# Minibinder design against a PepSY-like domain protein

A phenylalanine on a hydrophobic helix marks the binding site on the target, a PepSY-like domain-containing protein from a Calditrichota bacterium. The site continues across a sheet rich in charged side chains and out to the target's C-terminus.

Target sequence: MRIALLFNILIYAGIGWMFNHYLFESHPLTREDLPREVQKAFSRLYPGAEIESYARKQKEGYDVYEFRFNLGQQHTEASFADNGELVELEERITSNDLPRDINLVIGTIFDRFEIRQAEKVVNRHQVYYEVKVRGAQNGRESKFELHFSDDARLLEKYRI

Starting binder, 66 residues in three helices: MEILVRIYEELAAKLRSGKVSNDEERKIRHALHILLPEAEAALRAAGGDSPELRDLIRSIEAILDE

Predicted structure:
Amino acid sequence: MRIALLFNILIYAGIGWMFNHYLFESHPLTREDLPREVQKAFSRLYPGAEIESYARKQKEGYDVYEFRFNLGQQHTEASFADNGELVELEERITSNDLPRDINLVIGTIFDRFEIRQAEKVVNRHQVYYEVKVRGAQNGRESKFELHFSDDARLLEKYRI
Amino acid sequence: MEILVRIYEELAAKLRSGKVSNDEERKIRHALHILLPEAEAALRAAGGDSPELRDLIRSIEAILDE
Repeated sequence: MRIALLFNILIYAGIGWMFNHYLFESHPLTREDLPREVQKAFSRLYPGAEIESYARKQKEGYDVYEFRFNLGQQHTEASFADNGELVELEERITSNDLPRDINLVIGTIFDRFEIRQAEKVVNRHQVYYEVKVRGAQNGRESKFELHFSDDARLLEKYRI
Repeated sequence: MEILVRIYEELAAKLRSGKVSNDEERKIRHALHILLPEAEAALRAAGGDSPELRDLIRSIEAILDE
């Protein structure tokens, strides 16, 4: 009984930590909360963007300012340092834009799959791909998000 | 039980806001995949006799099936 109670406390503490870590790292902003250099940089780079939201996030010990927006049909997320430097760009892409080896690697993971969505992420030092798949393993179909390096090495796998 | 419902409500509200990044949406959906078996275990511990836990499980499953 005491061991079972302690186990439940640890599980709920772990869920609470995951919550705080995932849900409270991002701080929604209004436009007036953005540094002036960030506002200038965004307006210069993406005139006519249809902005969905702004957020401040912590990245590697510094603040970044993230815009979620559309350029026509292309959903885009761009993050800026407080001085207006673009530090990360995430763009929706088609499956035809993925490196071919990524399709081959996904085929080794699943018996069959359908790519539902793909995004290219570019930052200062790397390019990687975020791929949403509906894939079957052992006769069971589920939804996953896979992250690949530009040389098709699987970096992360999330059930979504 | 009340903490599971509170966690679900905060995750669901953030997702429904439409103001989450792709990264945040992925994290929320993954957290729901972790929360679901905890809710199922809580229902079993209650002998299957909790309308609140059954409703919670159904709600999580509906989001994850979207």

All structures and effects on binding here are computed, not measured, and the predictions may be mistaken. Each design adds binder mutations to the parent sequence, meaning the best sequence so far, and is compared with it. Mutations carry forward only where stated.

## The target's sheet and adjoining helix

The first design is Glu10Arg + His30Leu. Binder Glu10 rests against target Phe19, while binder His30 lies on target Tyr158 and hydrogen-bonds to the backbone of target Arg159. The pair is predicted to be neutral, and the parent sequence stays. Arg10 only grazes target Asn20, and Leu30 keeps the tyrosine contact without the hydrogen bond, suggesting that this bond is dispensable.

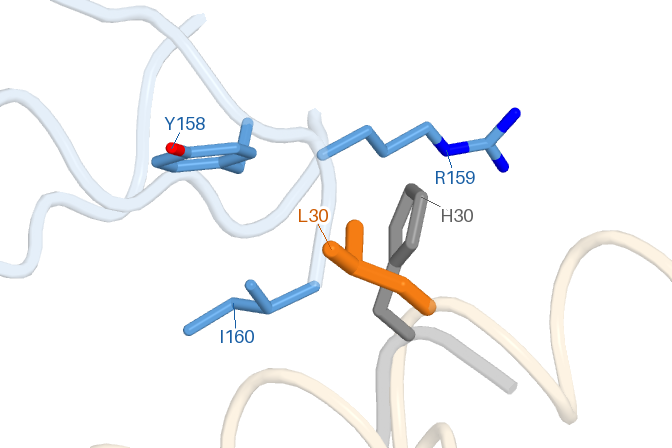
His30Leu beside target Tyr158, Arg159 and Ile160, with the old side chain gray, the new one orange and target residues blue. In every panel, a dashed line is a polar contact in that particular model; the discussion ignores those that don't recur across predictions.

In Ser21Glu + Asn22Asp, both original residues make hydrogen bonds: Ser21 to target Lys57, and Asn22 to target Glu77, Glu90 and Glu119. This design is expected to be a weaker binder. Its placement on the target is uncertain, but repulsion between Asp22 and the glutamates is a plausible cause.

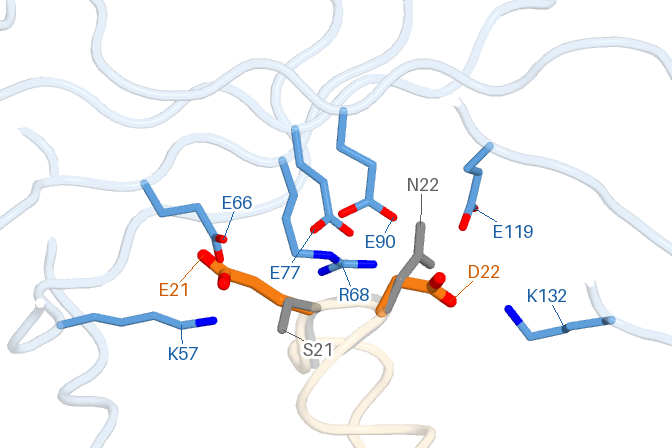
Ser21Glu + Asn22Asp overlaid on the parent's pose, near target Lys57, Glu77, Glu90 and Glu119.

Ile7Met + Lys27Asn changes the face toward the target's helix, where Ile7 touches target Ile15, and Lys27 meets target Tyr22 and forms a salt bridge with target Glu25. The pair is predicted to be beneficial and enters the parent sequence. Met7 reaches target Phe19 as well as Ile15, while Asn27 keeps the tyrosine contact. The longer, flexible methionine may cover enough hydrophobic surface to offset the lost salt bridge and lost contacts with target Tyr12, though neither mutation is tested alone.

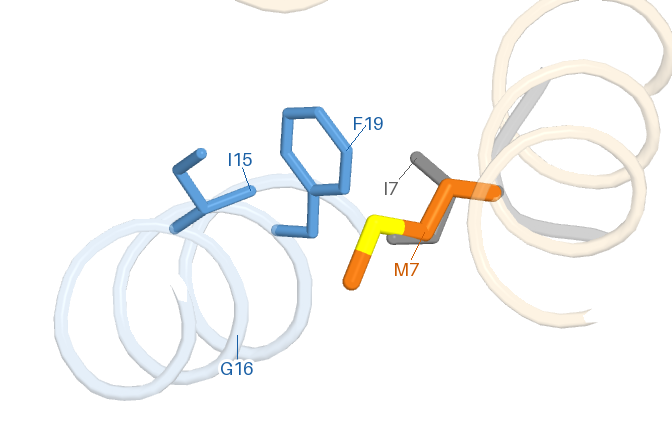
Ile7Met with target Ile15, Gly16 and Phe19.

Ser21Gly + Asn22Arg replaces the serine bonded to target Lys57 and the asparagine among the target's glutamates. The predicted effect is deleterious. Arg22 forms salt bridges with target Glu90, Glu119 and Glu130, but the hydrogen bonds to target Lys57 and Glu77 disappear. Complementary charge apparently does not make up for the original polar fit.

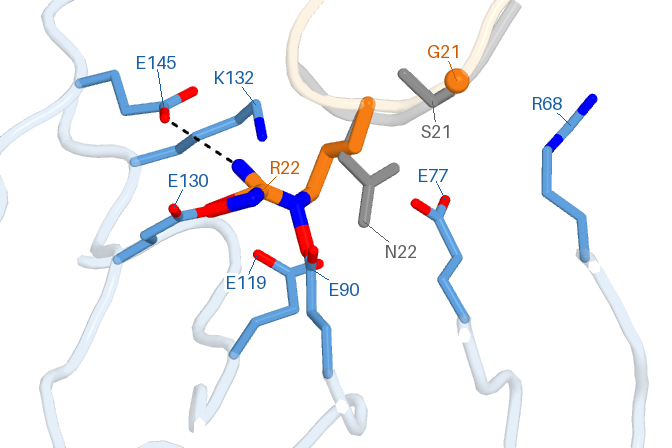
Ser21Gly + Asn22Arg among target Arg68, Glu77, Glu90, Glu119 and Glu130.

Asn22Gly + Ile34Leu alters the same asparagine and an isoleucine that contacts target Met18. A much weaker binder is expected. No reliable bound structure emerges. Glycine cannot make the asparagine's side-chain hydrogen bonds and may loosen the start of the binder's second helix, although the leucine could also contribute.

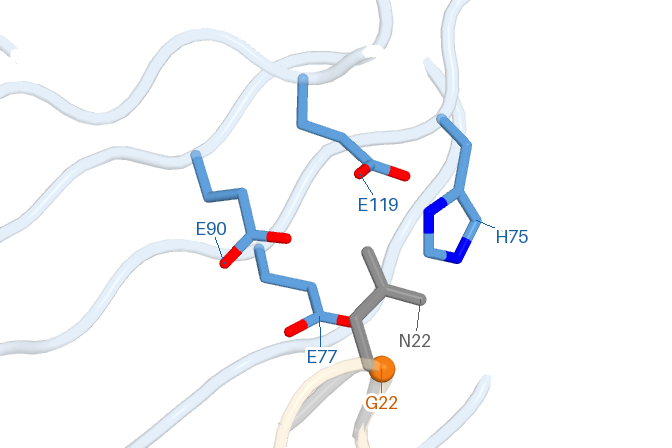
Asn22Gly overlaid on the parent's pose, with target His75, Glu77, Glu90 and Glu119.

Next comes Ile34Ala + Glu66Arg. Ile34 sits against target Met18, and the binder's terminal Glu66 makes a backbone hydrogen bond to target Lys143. The combination is predicted to be strongly deleterious, and its binding geometry is unresolved. Alanine offers less hydrophobic surface, and arginine may be repelled by the lysine, but these effects cannot be separated.

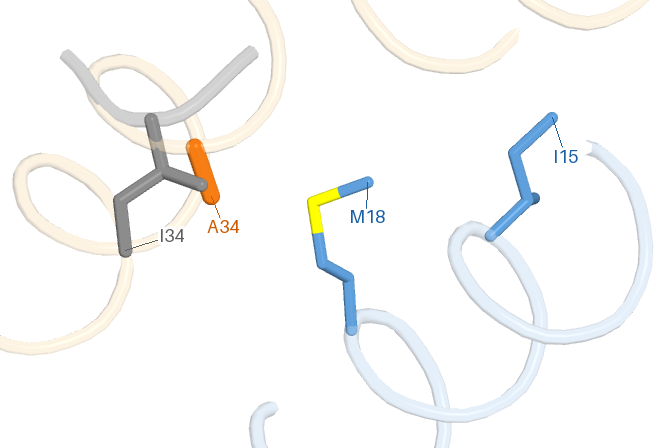
Ile34Ala with target Ile15 and Met18.

Asn22Tyr + Glu24Pro exchanges the asparagine at the target's glutamates and a residue hydrogen-bonded to target Ser26. This design is expected to be a far weaker binder. Its contacts cannot be assigned with confidence. Tyrosine may be too bulky here, and proline has no side-chain group to bond with the serine.

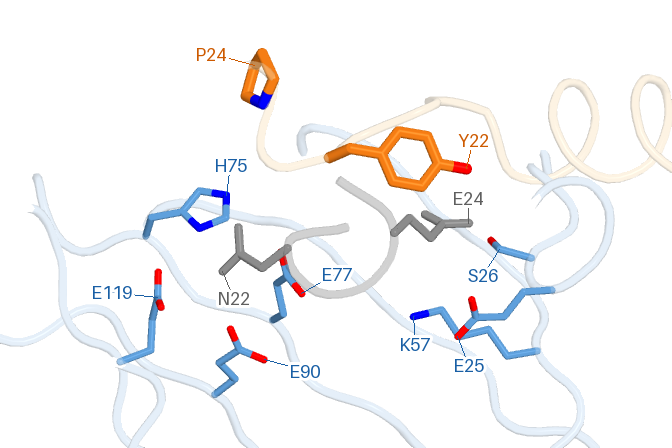
Asn22Tyr + Glu24Pro overlaid on the parent's pose, near target Ser26, Glu77, Glu90 and Glu119.

## The helical face and the target's C-terminus

Lys14Leu + Ala31Met involves a lysine that hydrogen-bonds to the target backbone at Leu23 and Ser26, and an alanine against target Phe19 and Tyr22. The prediction is neutral, and neither mutation is kept. Met31 contacts target Met18, Phe19 and Leu23, whereas Leu14 only brushes target Leu23. Added packing may roughly balance the lost hydrogen bonds.

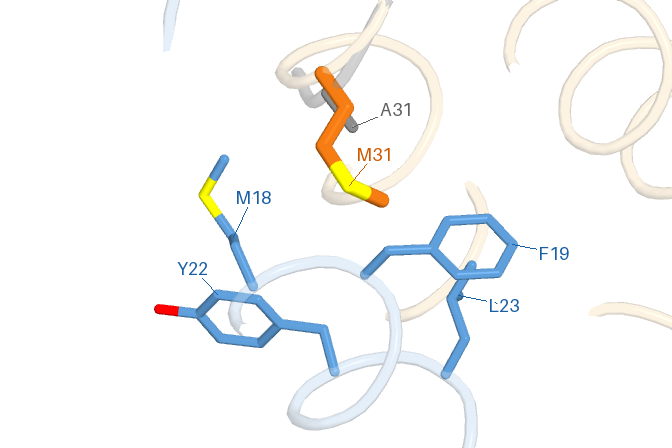
Ala31Met with target Met18, Phe19, Tyr22 and Leu23.

In Leu11Glu + Asn27Lys, the original leucine lies against target Phe19 and Leu23, and the asparagine against target Tyr22. A weaker binder is expected. Glu11 instead meets target Phe24, Lys27 meets target Leu23 without regaining its earlier salt bridge, and binder Met7 loses target Ile15. A carboxylate on this hydrophobic face may shift the helices, though the returning lysine could share the cost.

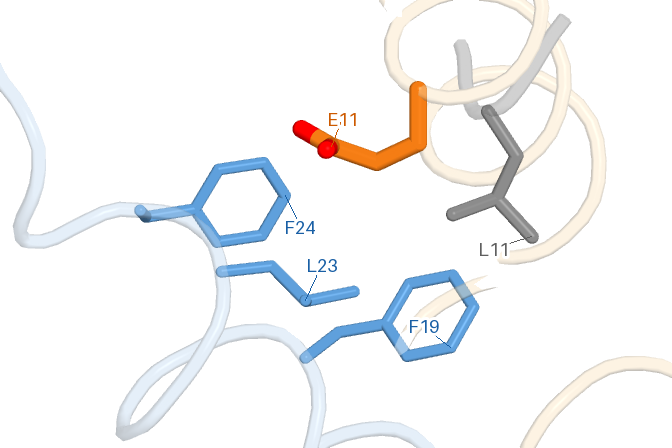
Leu11Glu with target Phe19, Leu23 and Phe24.

The next design is Glu10His + His33Asp. Glu10 now touches target Leu23, while His33 lies along target Arg159 and Ile160 and hydrogen-bonds to the latter's backbone. These mutations are predicted to be strongly deleterious, leaving no dependable model of the complex. Because Ile160 ends the target chain, binder Asp33 might face an unfavorable terminal carboxylate.

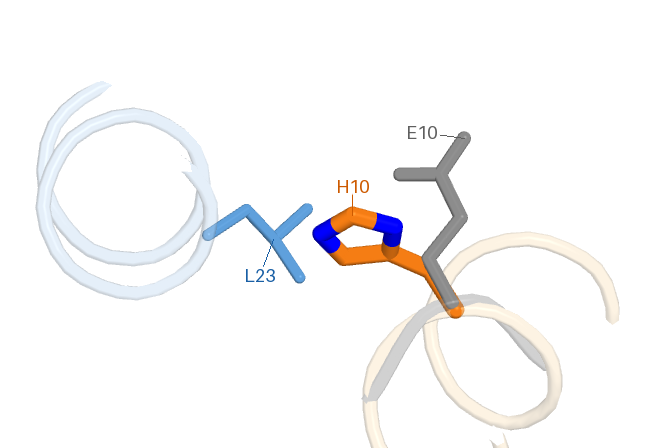
Glu10His overlaid on the parent's pose, beside target Leu23.

His33Tyr + Glu38Asp changes the same histidine at the target's C-terminus and a glutamate touching target Ile15. The result is expected to be a much weaker binder, with no trustworthy placement. Both designs that replace His33 fare badly, which suggests that its fit matters, but each carries a second mutation.

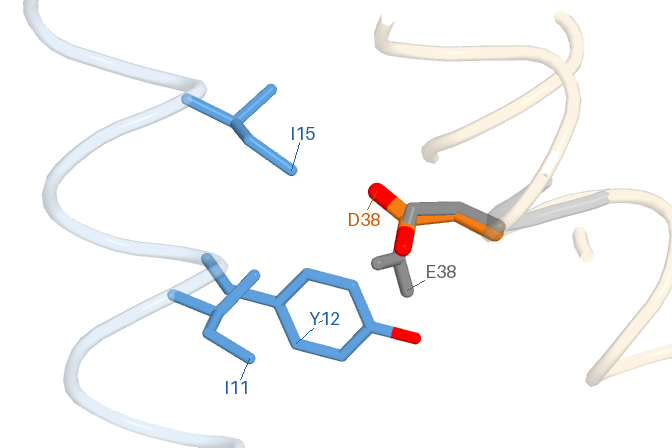
Glu38Asp overlaid on the parent's pose, with target Ile11, Tyr12 and Ile15.

His30Val + Ile63Leu revisits the histidine that contacts target Tyr158 and Arg159, while binder Ile63 has no consistent target partner. The pair is predicted to be beneficial and is carried forward. Val30 keeps the tyrosine contact without a hydrogen bond, as leucine does in the first design, and Leu63 stays off the interface. A compact nonpolar group seems sufficient beside the ring, but the contacts do not explain the gain.

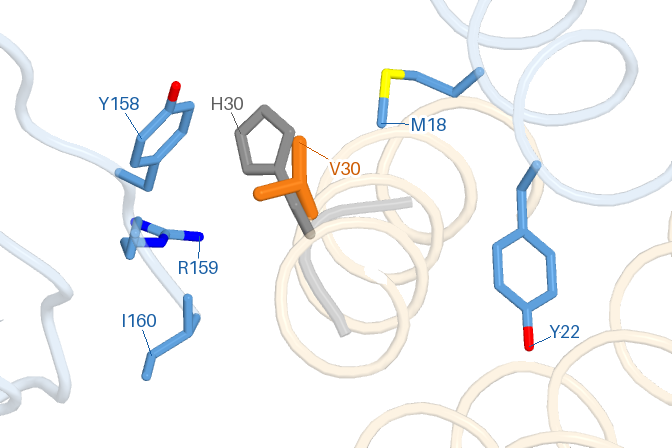
His30Val with target Met18, Tyr22, Tyr158, Arg159 and Ile160.

Leu11Ala + Pro37Asp replaces a leucine against target Phe19 and a proline with no lasting target contact. This design is expected to be a stronger binder and becomes the parent sequence. Ala11 only skims the target and Asp37 has no steady partner, but binder Lys14 gains contact with target Leu23, and binder Leu35 with target Phe19. The small alanine may let its neighbors settle closer, or removing proline may relax the second helix.

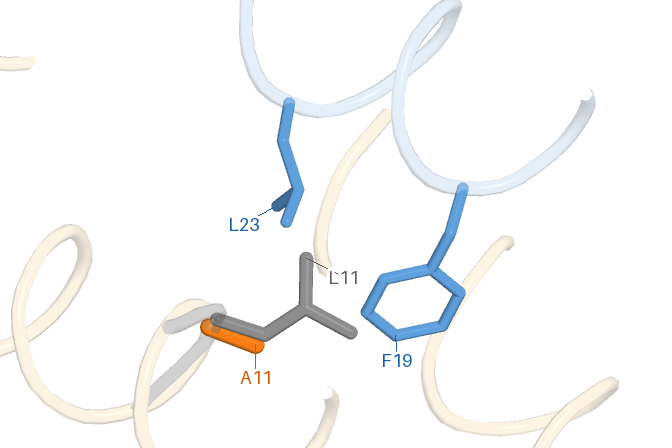
Leu11Ala with target Phe19 and Leu23.

## Charged patches across the sheet

Asn22Arg + Asp49Asn pairs the asparagine bonded to target Glu77, Glu90 and Glu119 with a loop residue outside the interface. It is predicted to be deleterious. Arg22 retains the backbone hydrogen bond to target Glu77 and forms salt bridges with target Glu88, Glu90 and Glu130, so the contacts offer no clear explanation. Confining and desolvating a long charged side chain may cost more than the bridges return.

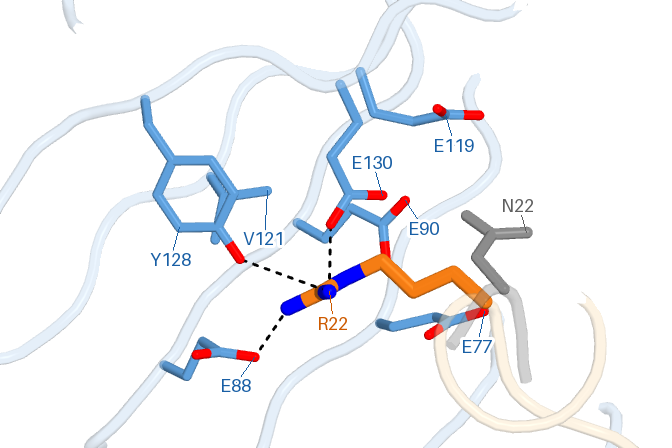
Asn22Arg among target Glu77, Glu88, Glu90, Val121 and Glu130.

Ser21Gly + Asn22Arg recurs on the current parent sequence, where the original residues still bond to target Lys57 and the glutamates. Again a weaker binder is expected. Arg22 bridges to target Glu77 and Glu119 but approaches the like-charged target Arg92. The lysine bond is lost, as is the backbone bond from binder Val20 to target Arg68, suggesting a less securely seated loop.

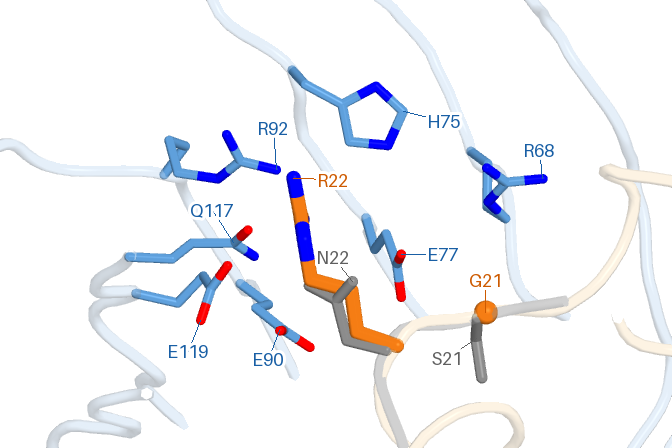
Ser21Gly + Asn22Arg with target Arg68, Glu77, Arg92 and Glu119.

In Glu10Ile + Arg26Gln, the original glutamate lightly touches target Leu23 and Phe24. The arginine lies against target Tyr158, forms a salt bridge with target Glu145 and hydrogen-bonds to target His147. The predicted effect is strongly deleterious, and the bound arrangement is uncertain. Loss of the arginine is the likelier cause, since the shorter, uncharged glutamine cannot reproduce its salt bridge.

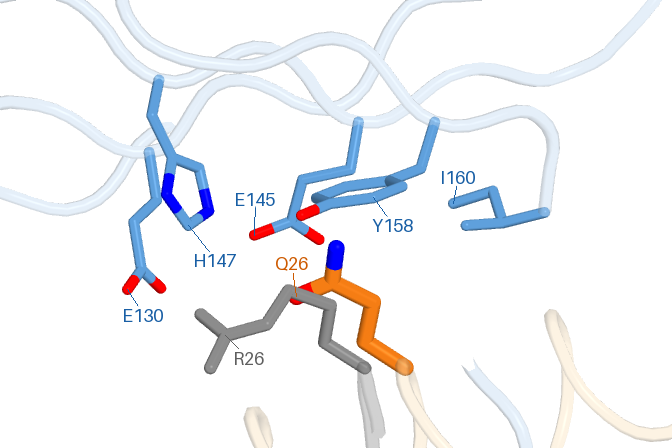
Arg26Gln with target Glu145, His147 and Tyr158.

Ile34Pro + Asp65Glu changes the isoleucine against target Met18 and an aspartate whose backbone bonds to target Lys143. The pair is predicted to be beneficial and joins the parent sequence. Glu65 keeps that bond and adds a salt bridge with target Arg134, plausibly through its longer reach. Pro34 makes little contact, but binder Ala31, Leu32 and Glu38 gain target Met18, Phe19 and Tyr12, respectively. Proline may reshape the helix, so either mutation could account for the gain.

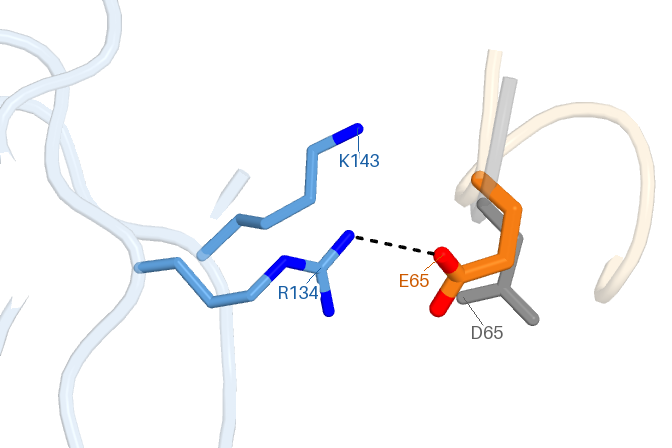
Asp65Glu with target Arg134 and Lys143.

Glu10Ala + Asn22Asp replaces a glutamate that grazes target Leu23 and the asparagine bonded to target Glu77 and Glu90. This design is expected to be a weaker binder. Ala10 remains marginal, while Asp22 keeps the backbone bond but puts negative charge near target Glu77, Glu90, Glu119 and Glu130. Repulsion is the likely reason, since aspartate and asparagine are nearly the same shape.

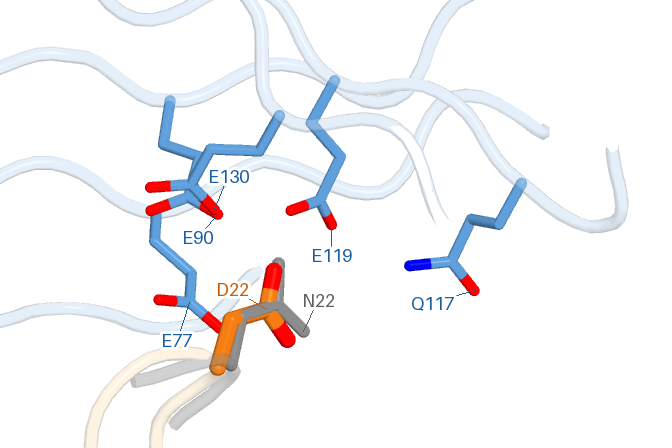
Asn22Asp among target Glu77, Glu90, Gln117, Glu119 and Glu130.

## The whole interface

The best design carries Ile7Met + Leu11Ala + Lys27Asn + His30Val + Ile34Pro + Pro37Asp + Ile63Leu + Asp65Glu and is expected to be a much stronger binder than the starting sequence.

Final sequence: MEILVRMYEEAAAKLRSGKVSNDEERNIRVALHPLLDEAEAALRAAGGDSPELRDLIRSIEALLEE

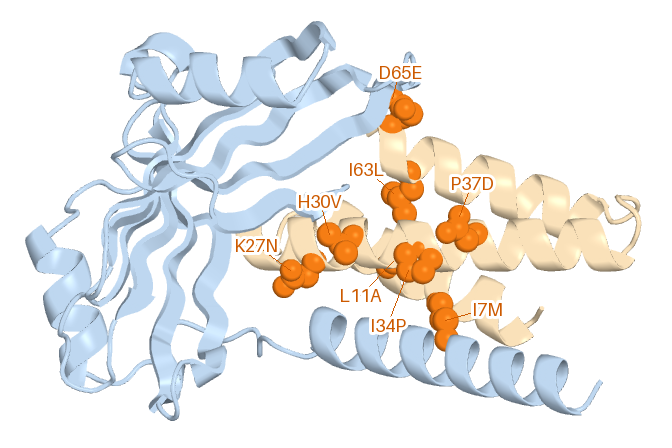
The final complex, with the target pale blue, the binder pale orange and side chains that differ from the start as orange spheres.

Along the target's helix, the predictions favor nonpolar coverage of Phe19 and its neighbors, supplied by binder Met7, Leu32 and Leu35 alongside small alanines at positions 11 and 31. Near the target's C-terminus, they favor arginine at binder position 26, a compact hydrophobic residue at 30, histidine at 33 and a glutamate at 65 that reaches target Arg134. Because mutations come in pairs, these individual preferences are inferences.

At the target's glutamate cluster, the predictions favor small, uncharged hydrogen-bonding residues, binder Ser21 and Asn22. Every design that replaces Asn22 is predicted to be deleterious, even when it adds salt bridges. The changes to avoid, on this evidence, are charge, bulk or glycine at binder position 22, an acid at 11, and the loss of Arg26 or His33.